Researcher: How does a small helical binder cover a greasy patch while accommodating the charged side chains around it? That is the problem at this site on ribonuclease VapC from Streptomycetaceae.

The target sequence is: MIYLLDTNVVSEITTRPKPAPAVVAWARSVPSTGLYLSVITIAEIEAGIAATPDLVRRAVFERALESIRVDYSDRIAAVGEQEALAYLALHRKLKSTGTSIDPPDALIAATALANGWTLVSRNVKHLARTGALLLNPWEYEG

The starting minibinder is: GKMTLDEMFKFLESEMGIDEGFGRKIYKEIMENFGDPDSPEVISELRDIFFAIIISLLVDGDISKDDAEELFSFLDS

The two are predicted to dock like this:
């Protein structure tokens, strides 16, 4: 089974000083080969680094991003034709139901939909209208 | 100035080697569902898609950081 981690899950696992125990326990329960992240997550982390004025903190985040790129080098999901088509279809669905989801989250959800993967996020209520398979690792009970 | 939809697809096909059929499929989907590829909503969604494709090419090592920055600038022009 393949799990697509949203940006907040990746940050929780990799950069948070005291990550939530439930999230850590969940991540350990899944083979690392089943944990994927989106190119959009890479872009979001880069944007967050650029927005960090403190040079010491920026350097810490840059090293964390480098580790993420190495650790997930063959498990970073691209946006290609099927993901793009899923993104367009998702916007039509969300508009018809009056749902608003920010483009980065919608691109990540479209990636999960296009591949039949489970989207791993804390924000499962907000994402429920996407129709993606969802898992909230903060609710994991060992 | 702003790129038209057709200019965006042609640029990606000619400069980045993306299959011409990819752009045609996206264009067909837009026309079938909207009928107006120049609507602000469609243009915004296409910018999101092209941004994501450029990031994908950069992360895969298919283009350089300098090339990616040029493409991002072109999208914003």
């Amino acid at each position: 089974m393949i799990y697509l981690l949203d940006t907040n899950v990746v940050s929780e696992i990799t950069t948070r000083p005291k990550p939530a125990p439930a999230v850590v326990a969940w991540a350990r329960s899944v083979p690392s080969t089943g944990l994927y992240l989106s190119v959009i997550t890479i872009a979001e982390i880069e944007a967050g680094i650029a927005a960090t004025p403190d040079l010491v903190r920026r350097a810490v985040f840059e090293r964390a991003l480098e580790s993420i790129r190495v650790d997930y080098s063959d498990r970073i999901a691209a946006v290609g034709e099927q993901e793009a088509l899923a993104y367009l279809a998702l916007h039509r669905k969300l508009k018809s139901t009056g749902t608003s989801i920010d483009p980065p989250d919608a691109l990540i959800a479209a990636t999960a939909l296009a591949n039949g993967w489970t989207l791993v996020s804390r924000n499962v209520k907000h994402l429920a209208r996407t129709g993606a398979l969802l898992l909230n690792p903060w609710e994991y009970e060992g | 100035g702003k790129m038209t939809l057709d200019e965006m697809f042609k640029f990606l096909e000619s400069e980045m080697g993306i299959d011409e059929g990819f752009g045609r499929k996206i264009y067909k989907e837009i026309m079938e569902n909207f009928g107006d590829p120049d609507s602000p909503e469609v243009i915004s969604e296409l910018r999101d898609i092209f941004f994501a494709i450029i990031i994908s090419l950069l992360v895969d090592g298919d283009i350089s950081k300098d090339d990616a920055e040029e493409l991002f600038s072109f999208l914003d022009s």

Modeller: All the structures and binding outcomes here are computed, not measured. The binder's third helix lies along the target's Val39, Val79, Ala84 and Tyr87, while its second runs past the target's Glu81, Leu88 and Arg92. Each mutant is built from the current lead and compared with it.

Researcher: What is the expected outcome of changing asparagine 33 to isoleucine?

Modeller: Probably diminished binding. Asn33, in the second helix, has no steady contact, whereas isoleucine rests against the target's Leu88 and Arg92. The binder's Glu45 meanwhile leaves Leu88, so the new packing may simply displace old packing.

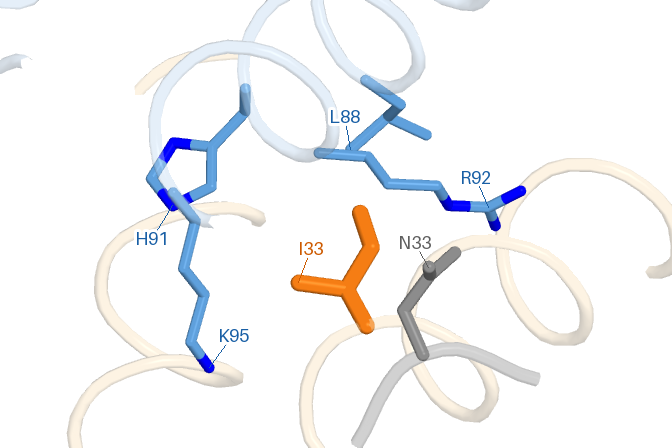
Asparagine 33 to isoleucine near the target's Leu88, His91, Arg92 and Lys95, with the old side chain gray, the new one orange and target residues blue. Dashes in these pictures mark polar contacts in a single prediction; only those that persist from model to model count as bonds in the text.

Researcher: Give a verdict on lysine 25 to arginine: tighter, looser or the same?

Modeller: Tighter, by prediction, and it becomes the current lead. Both side chains reach from the second helix to form a salt bridge with the target's Glu81. Arginine's broad guanidinium group may pair better with the carboxylate, though the contacts show no difference.

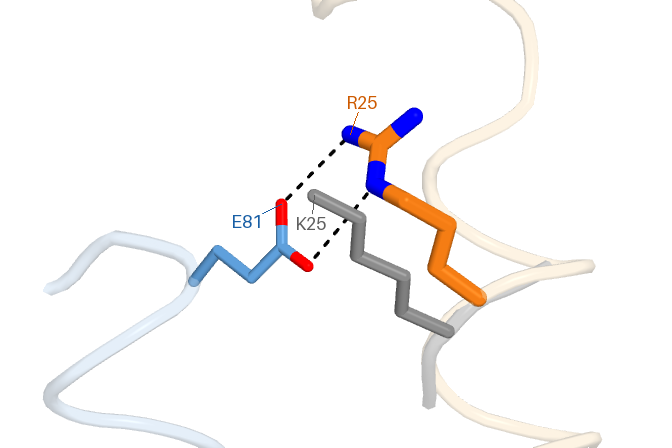
Lysine 25 to arginine beside the target's Glu81.

Researcher: Could alanine 52 to aspartate give a tighter hold?

Modeller: No, a far looser hold is predicted. Ala52, in the third helix, nestles against the target's Val79 and Leu107. The mutant has no reliable pose, so its contacts are unknown, but burying a larger, charged group there is probably costly.

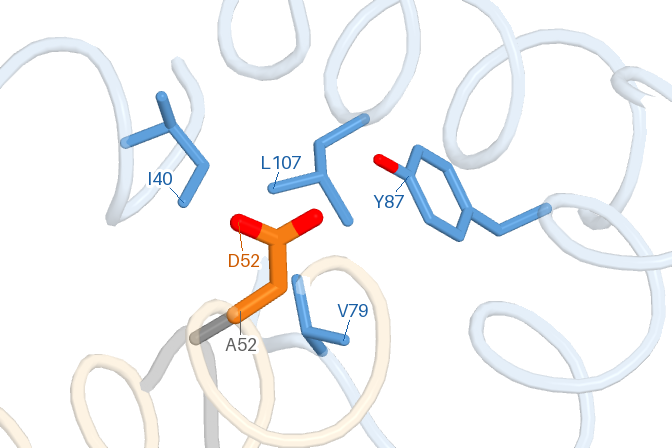
Alanine 52 to aspartate, overlaid near the target's Ile40, Val79, Tyr87 and Leu107.

Researcher: What should we expect from glutamate 45 to leucine?

Modeller: Probably improved binding, and the change is kept. This third-helix position gives up a salt bridge to the target's Arg92 but still touches Tyr87, Leu88 and His91, whose rings and hydrocarbon presumably suit leucine better. The binder's Asn33 also settles against Arg92.

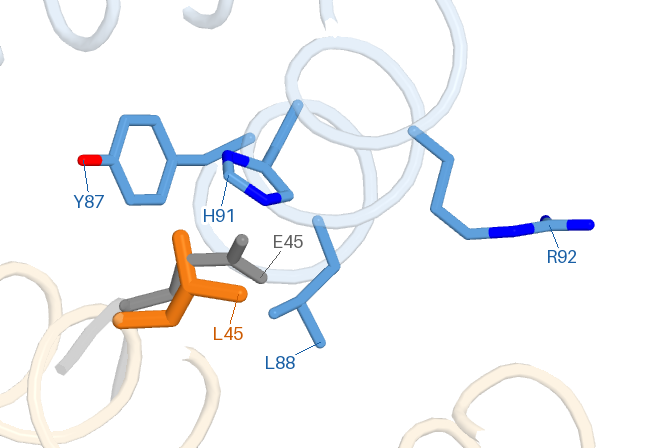
Glutamate 45 to leucine among the target's Tyr87, Leu88, His91 and Arg92.

Researcher: Tighter, looser or the same for aspartate 19 to lysine?

Modeller: About the same in the prediction, so Asp19 stays. Neither residue at this loop position steadily touches the target, which may be why reversing the charge matters little.

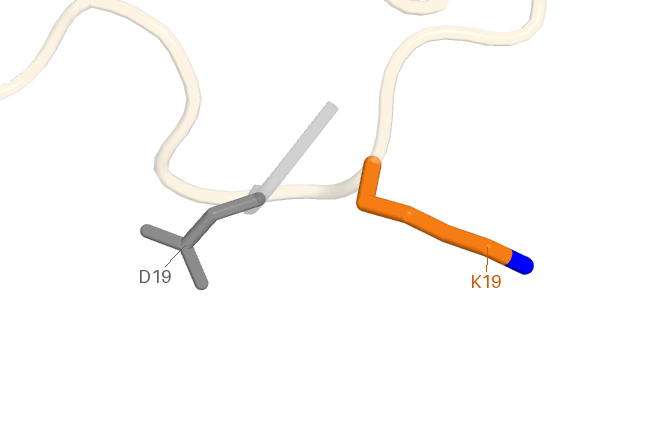
Aspartate 19 to lysine, with no target residue close enough to draw.

Researcher: Could glutamate 32 to lysine, serine 39 to threonine, isoleucine 49 to leucine and phenylalanine 50 to leucine together strengthen the hold?

Modeller: Yes, a tighter hold is expected, and all four enter the current lead. Only position 49, in the third helix, touches the target, meeting Ala84, Tyr87 and Leu88 before and after. Elsewhere, the binder's Met16 and Ile18 reach the target's Gly80 and Glu81. Leucine may fit its nonpolar surroundings better, but no single change can take the credit.

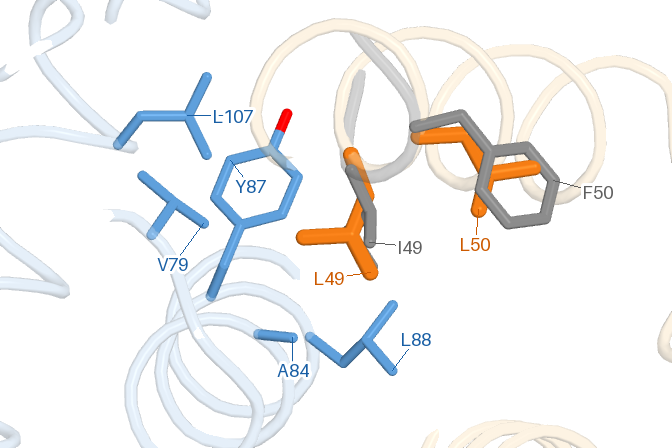
Isoleucine 49 to leucine and phenylalanine 50 to leucine near the target's Val79, Ala84, Tyr87, Leu88 and Leu107.

Researcher: What is the likely effect of phenylalanine 34 to tyrosine?

Modeller: Probably much diminished binding. The second-helix ring still lies against the target's His91 and Arg92, and tyrosine adds hydrogen bonds to His91 and the Leu88 backbone. However, the binder's Met16, Ile18 and Ile26 lose contacts, so accommodating the hydroxyl may unsettle the wider fit.

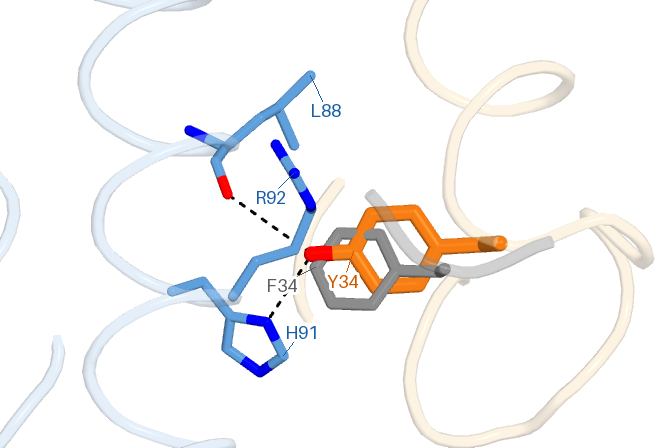
Phenylalanine 34 to tyrosine beside the target's Leu88, His91 and Arg92.

Researcher: And your verdict on glycine 21 to serine?

Modeller: Far looser, as modelled. Neither residue touches the target, yet the binder's Ile18 and Ile26 lose their grip on it. Glycine allows backbone angles that other residues resist, and the loop before the second helix may need that freedom.

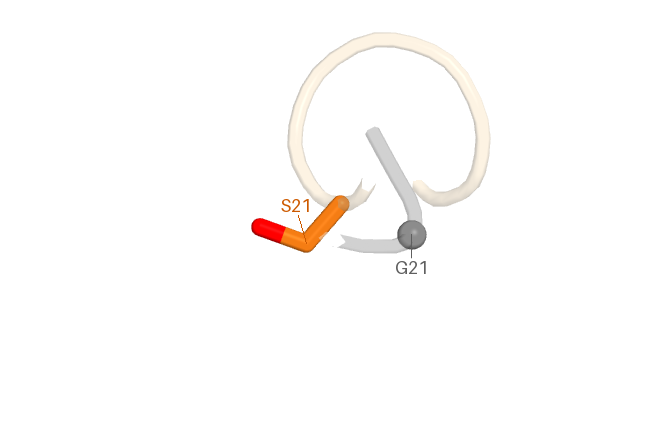
Glycine 21 to serine, with no target residue within drawing range.

Researcher: Might isoleucine 53 to alanine tighten the hold?

Modeller: No, the predicted hold is much looser. Ile53 reaches from the third helix to the target's Val79, and alanine falls short, probably leaving a gap in the hydrophobic packing.

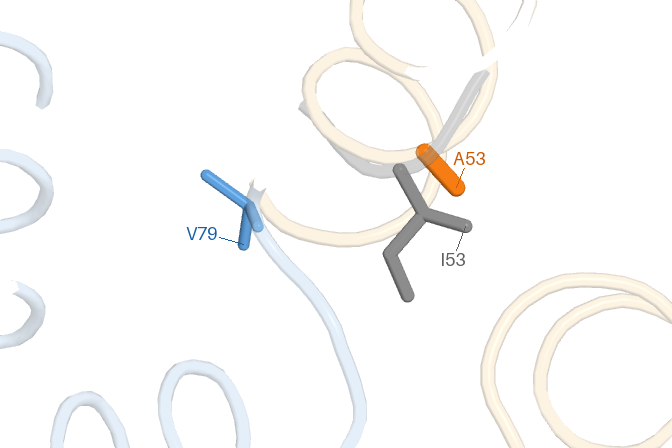
Isoleucine 53 to alanine near the target's Val79.

Researcher: What binding outcome is expected for aspartate 48 to asparagine?

Modeller: Probably diminished binding. Asp48, in the third helix, touches the target's Pro103. Asparagine keeps that contact and adds a hydrogen bond to Tyr87, so the local contacts do not explain the decline. The missing negative charge may matter.

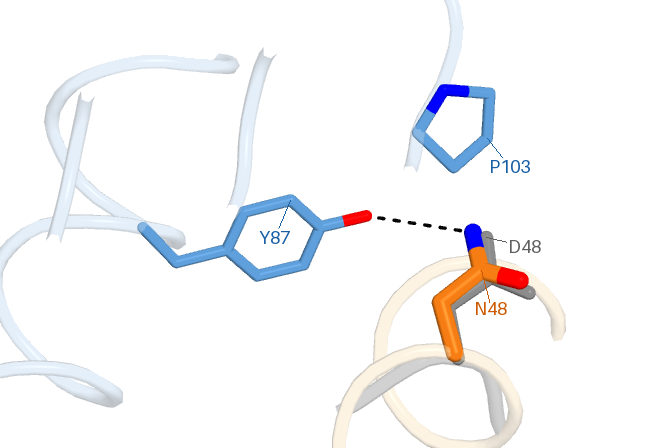
Aspartate 48 to asparagine beside the target's Tyr87 and Pro103.

Researcher: How would you call aspartate 6 to alanine, phenylalanine 22 to leucine, asparagine 33 to isoleucine and isoleucine's replacement, leucine 49, to valine, all together?

Modeller: Far looser, by prediction. Position 6 stays clear of the target, and Leu22 touches its Glu81 as phenylalanine does. Ile33 gains the target's Leu88 but drops the backbone hydrogen bond that the lead's Asn33 makes with Arg92, while the shorter Val49 loses Leu88. The blame cannot be divided among them.

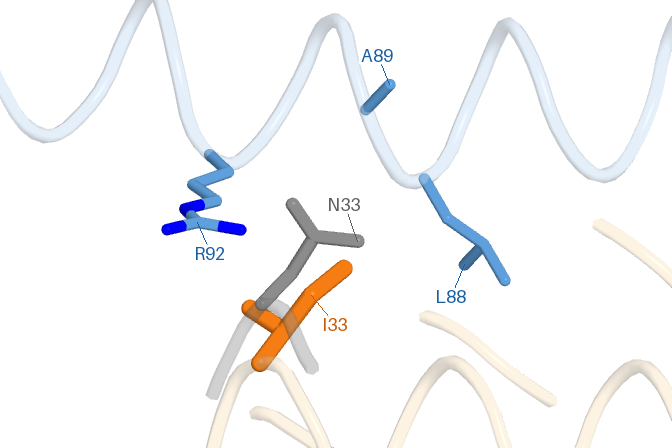
Asparagine 33 to isoleucine, one of this mutant's changes, near the target's Leu88, Ala89 and Arg92.

Researcher: Could asparagine 33 to lysine hold the target more tightly?

Modeller: No, a far looser hold is expected. Lysine keeps both the packing and the backbone hydrogen bond with the target's Arg92, but the binder's Met16, Ile18 and Ile26 lose contacts. Placing a positive charge beside arginine may contribute.

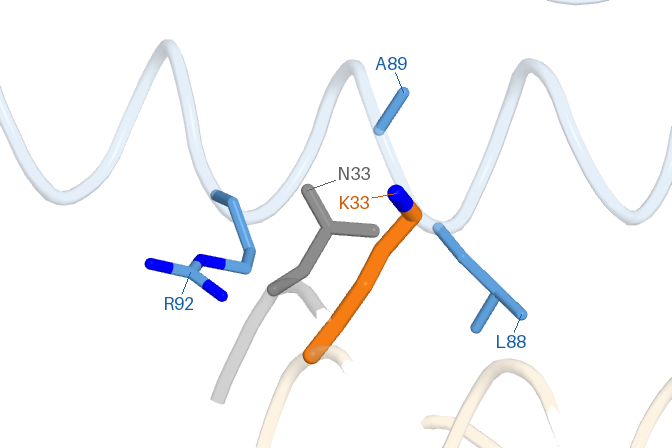
Asparagine 33 to lysine near the target's Leu88, Ala89 and Arg92.

Researcher: What do you expect from combining asparagine 33 to isoleucine, phenylalanine 34 to tyrosine, aspartate 48 to isoleucine and leucine 49 to valine?

Modeller: Probably diminished binding. Ile33 and Tyr34 shift toward the target's Lys95, and the backbone hydrogen bond to its Arg92 goes. Ile48 adds packing on the target's Tyr87 and Leu107, while Val49 leaves Ala84. The predicted loss is smaller than with Tyr34 alone, so something may compensate, but this mutant cannot show what.

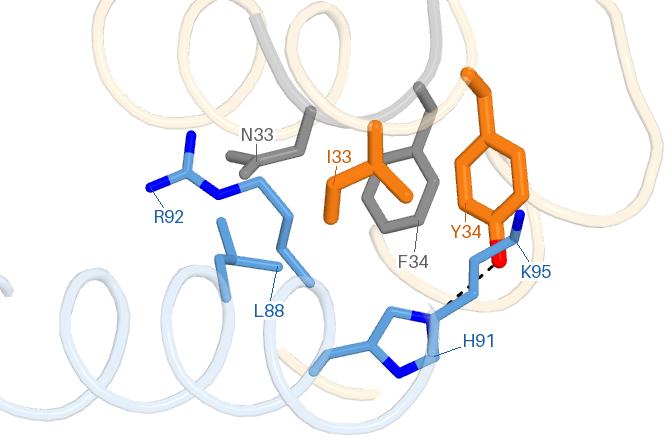
Asparagine 33 to isoleucine and phenylalanine 34 to tyrosine near the target's Leu88, His91, Arg92 and Lys95.

Researcher: Is asparagine 33 to arginine tighter, looser or the same?

Modeller: Looser, as computed. Arginine keeps the backbone hydrogen bond to the target's Arg92 and adds packing on Leu88 and Ala89. The contacts do not explain the loss, but isoleucine, lysine and arginine are all bulkier than asparagine, which suggests this spot prefers something compact.

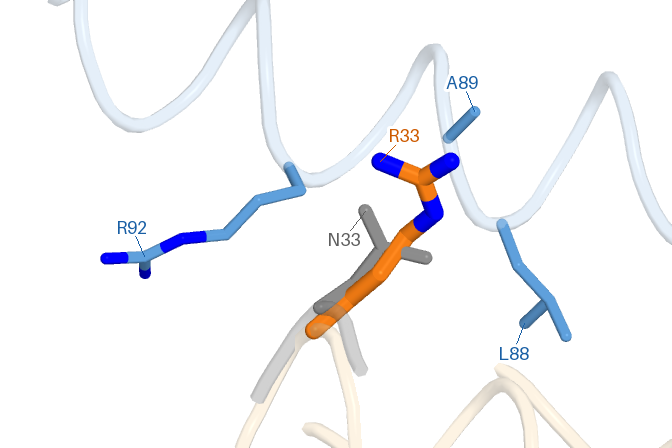
Asparagine 33 to arginine near the target's Leu88, Ala89 and Arg92.

Researcher: Could serine 56 to glutamate firm up the hold?

Modeller: No, the modelled hold is far looser. Ser56, in the third helix, fits against the target's Val39 and Ala78 and hydrogen-bonds to the Val79 backbone. Glutamate keeps only the Ala78 contact, probably because it is too long and too charged for that niche.

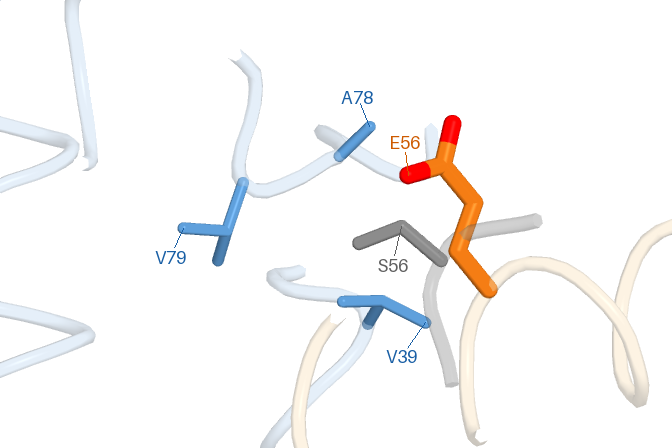
Serine 56 to glutamate beside the target's Val39, Ala78 and Val79.

Researcher: What is the expected result of leucine 45 to serine?

Modeller: Probably much diminished binding. Leucine's packing on the target's Tyr87 and His91 gives way to a hydrogen bond with His91. Since leucine is favored over both glutamate and serine, nonpolar bulk seems to be what counts here.

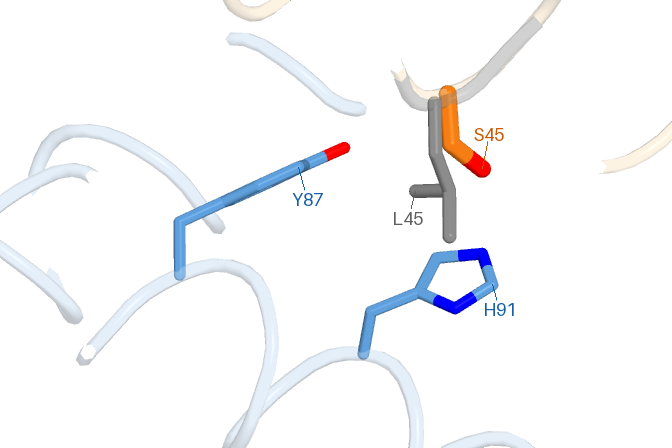
Leucine 45 to serine beside the target's Tyr87 and His91.

Researcher: Which design comes out best overall?

Modeller: The one carrying Arg25, Lys32, Thr39, Leu45, Leu49 and Leu50. It has a confidently modelled interface and is predicted to bind far better than the starting design.

Its sequence is: GKMTLDEMFKFLESEMGIDEGFGRRIYKEIMKNFGDPDTPEVISLLRDLLFAIIISLLVDGDISKDDAEELFSFLDS

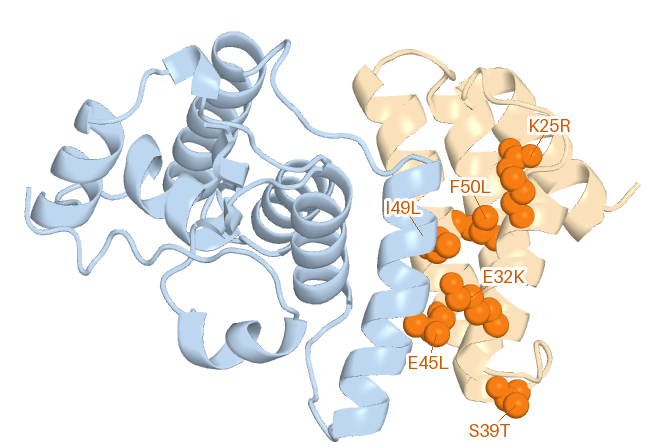
The final complex, with the target pale blue, the binder pale orange and side chains that differ from the start as orange spheres.

Researcher: So what does this target want from a binder?

Modeller: The predictions favor a closely fitted, mostly nonpolar third helix. That means leucine at 45 against the target's Tyr87 and His91, a hydrophobic residue such as leucine at 49 against Ala84 and Leu88, and a small Ala52 with a bulkier Ile53 at Val79. The binder's Ser56 supplies a short hydrogen-bonding group for the Val79 backbone.

Around that core, they favor the binder's Arg25 paired with the target's Glu81, compact Asn33 and unsubstituted Phe34 beside the target's Arg92, Asp48 near its Pro103, and Gly21 in the binder's loop. They argue against acidic side chains at 52 or 56, trimming 45 or 53, and bulky or positive residues at 33. They also caution against chasing hydrogen bonds, since Tyr34, Asn48 and Ser45 each add them and still lower predicted binding.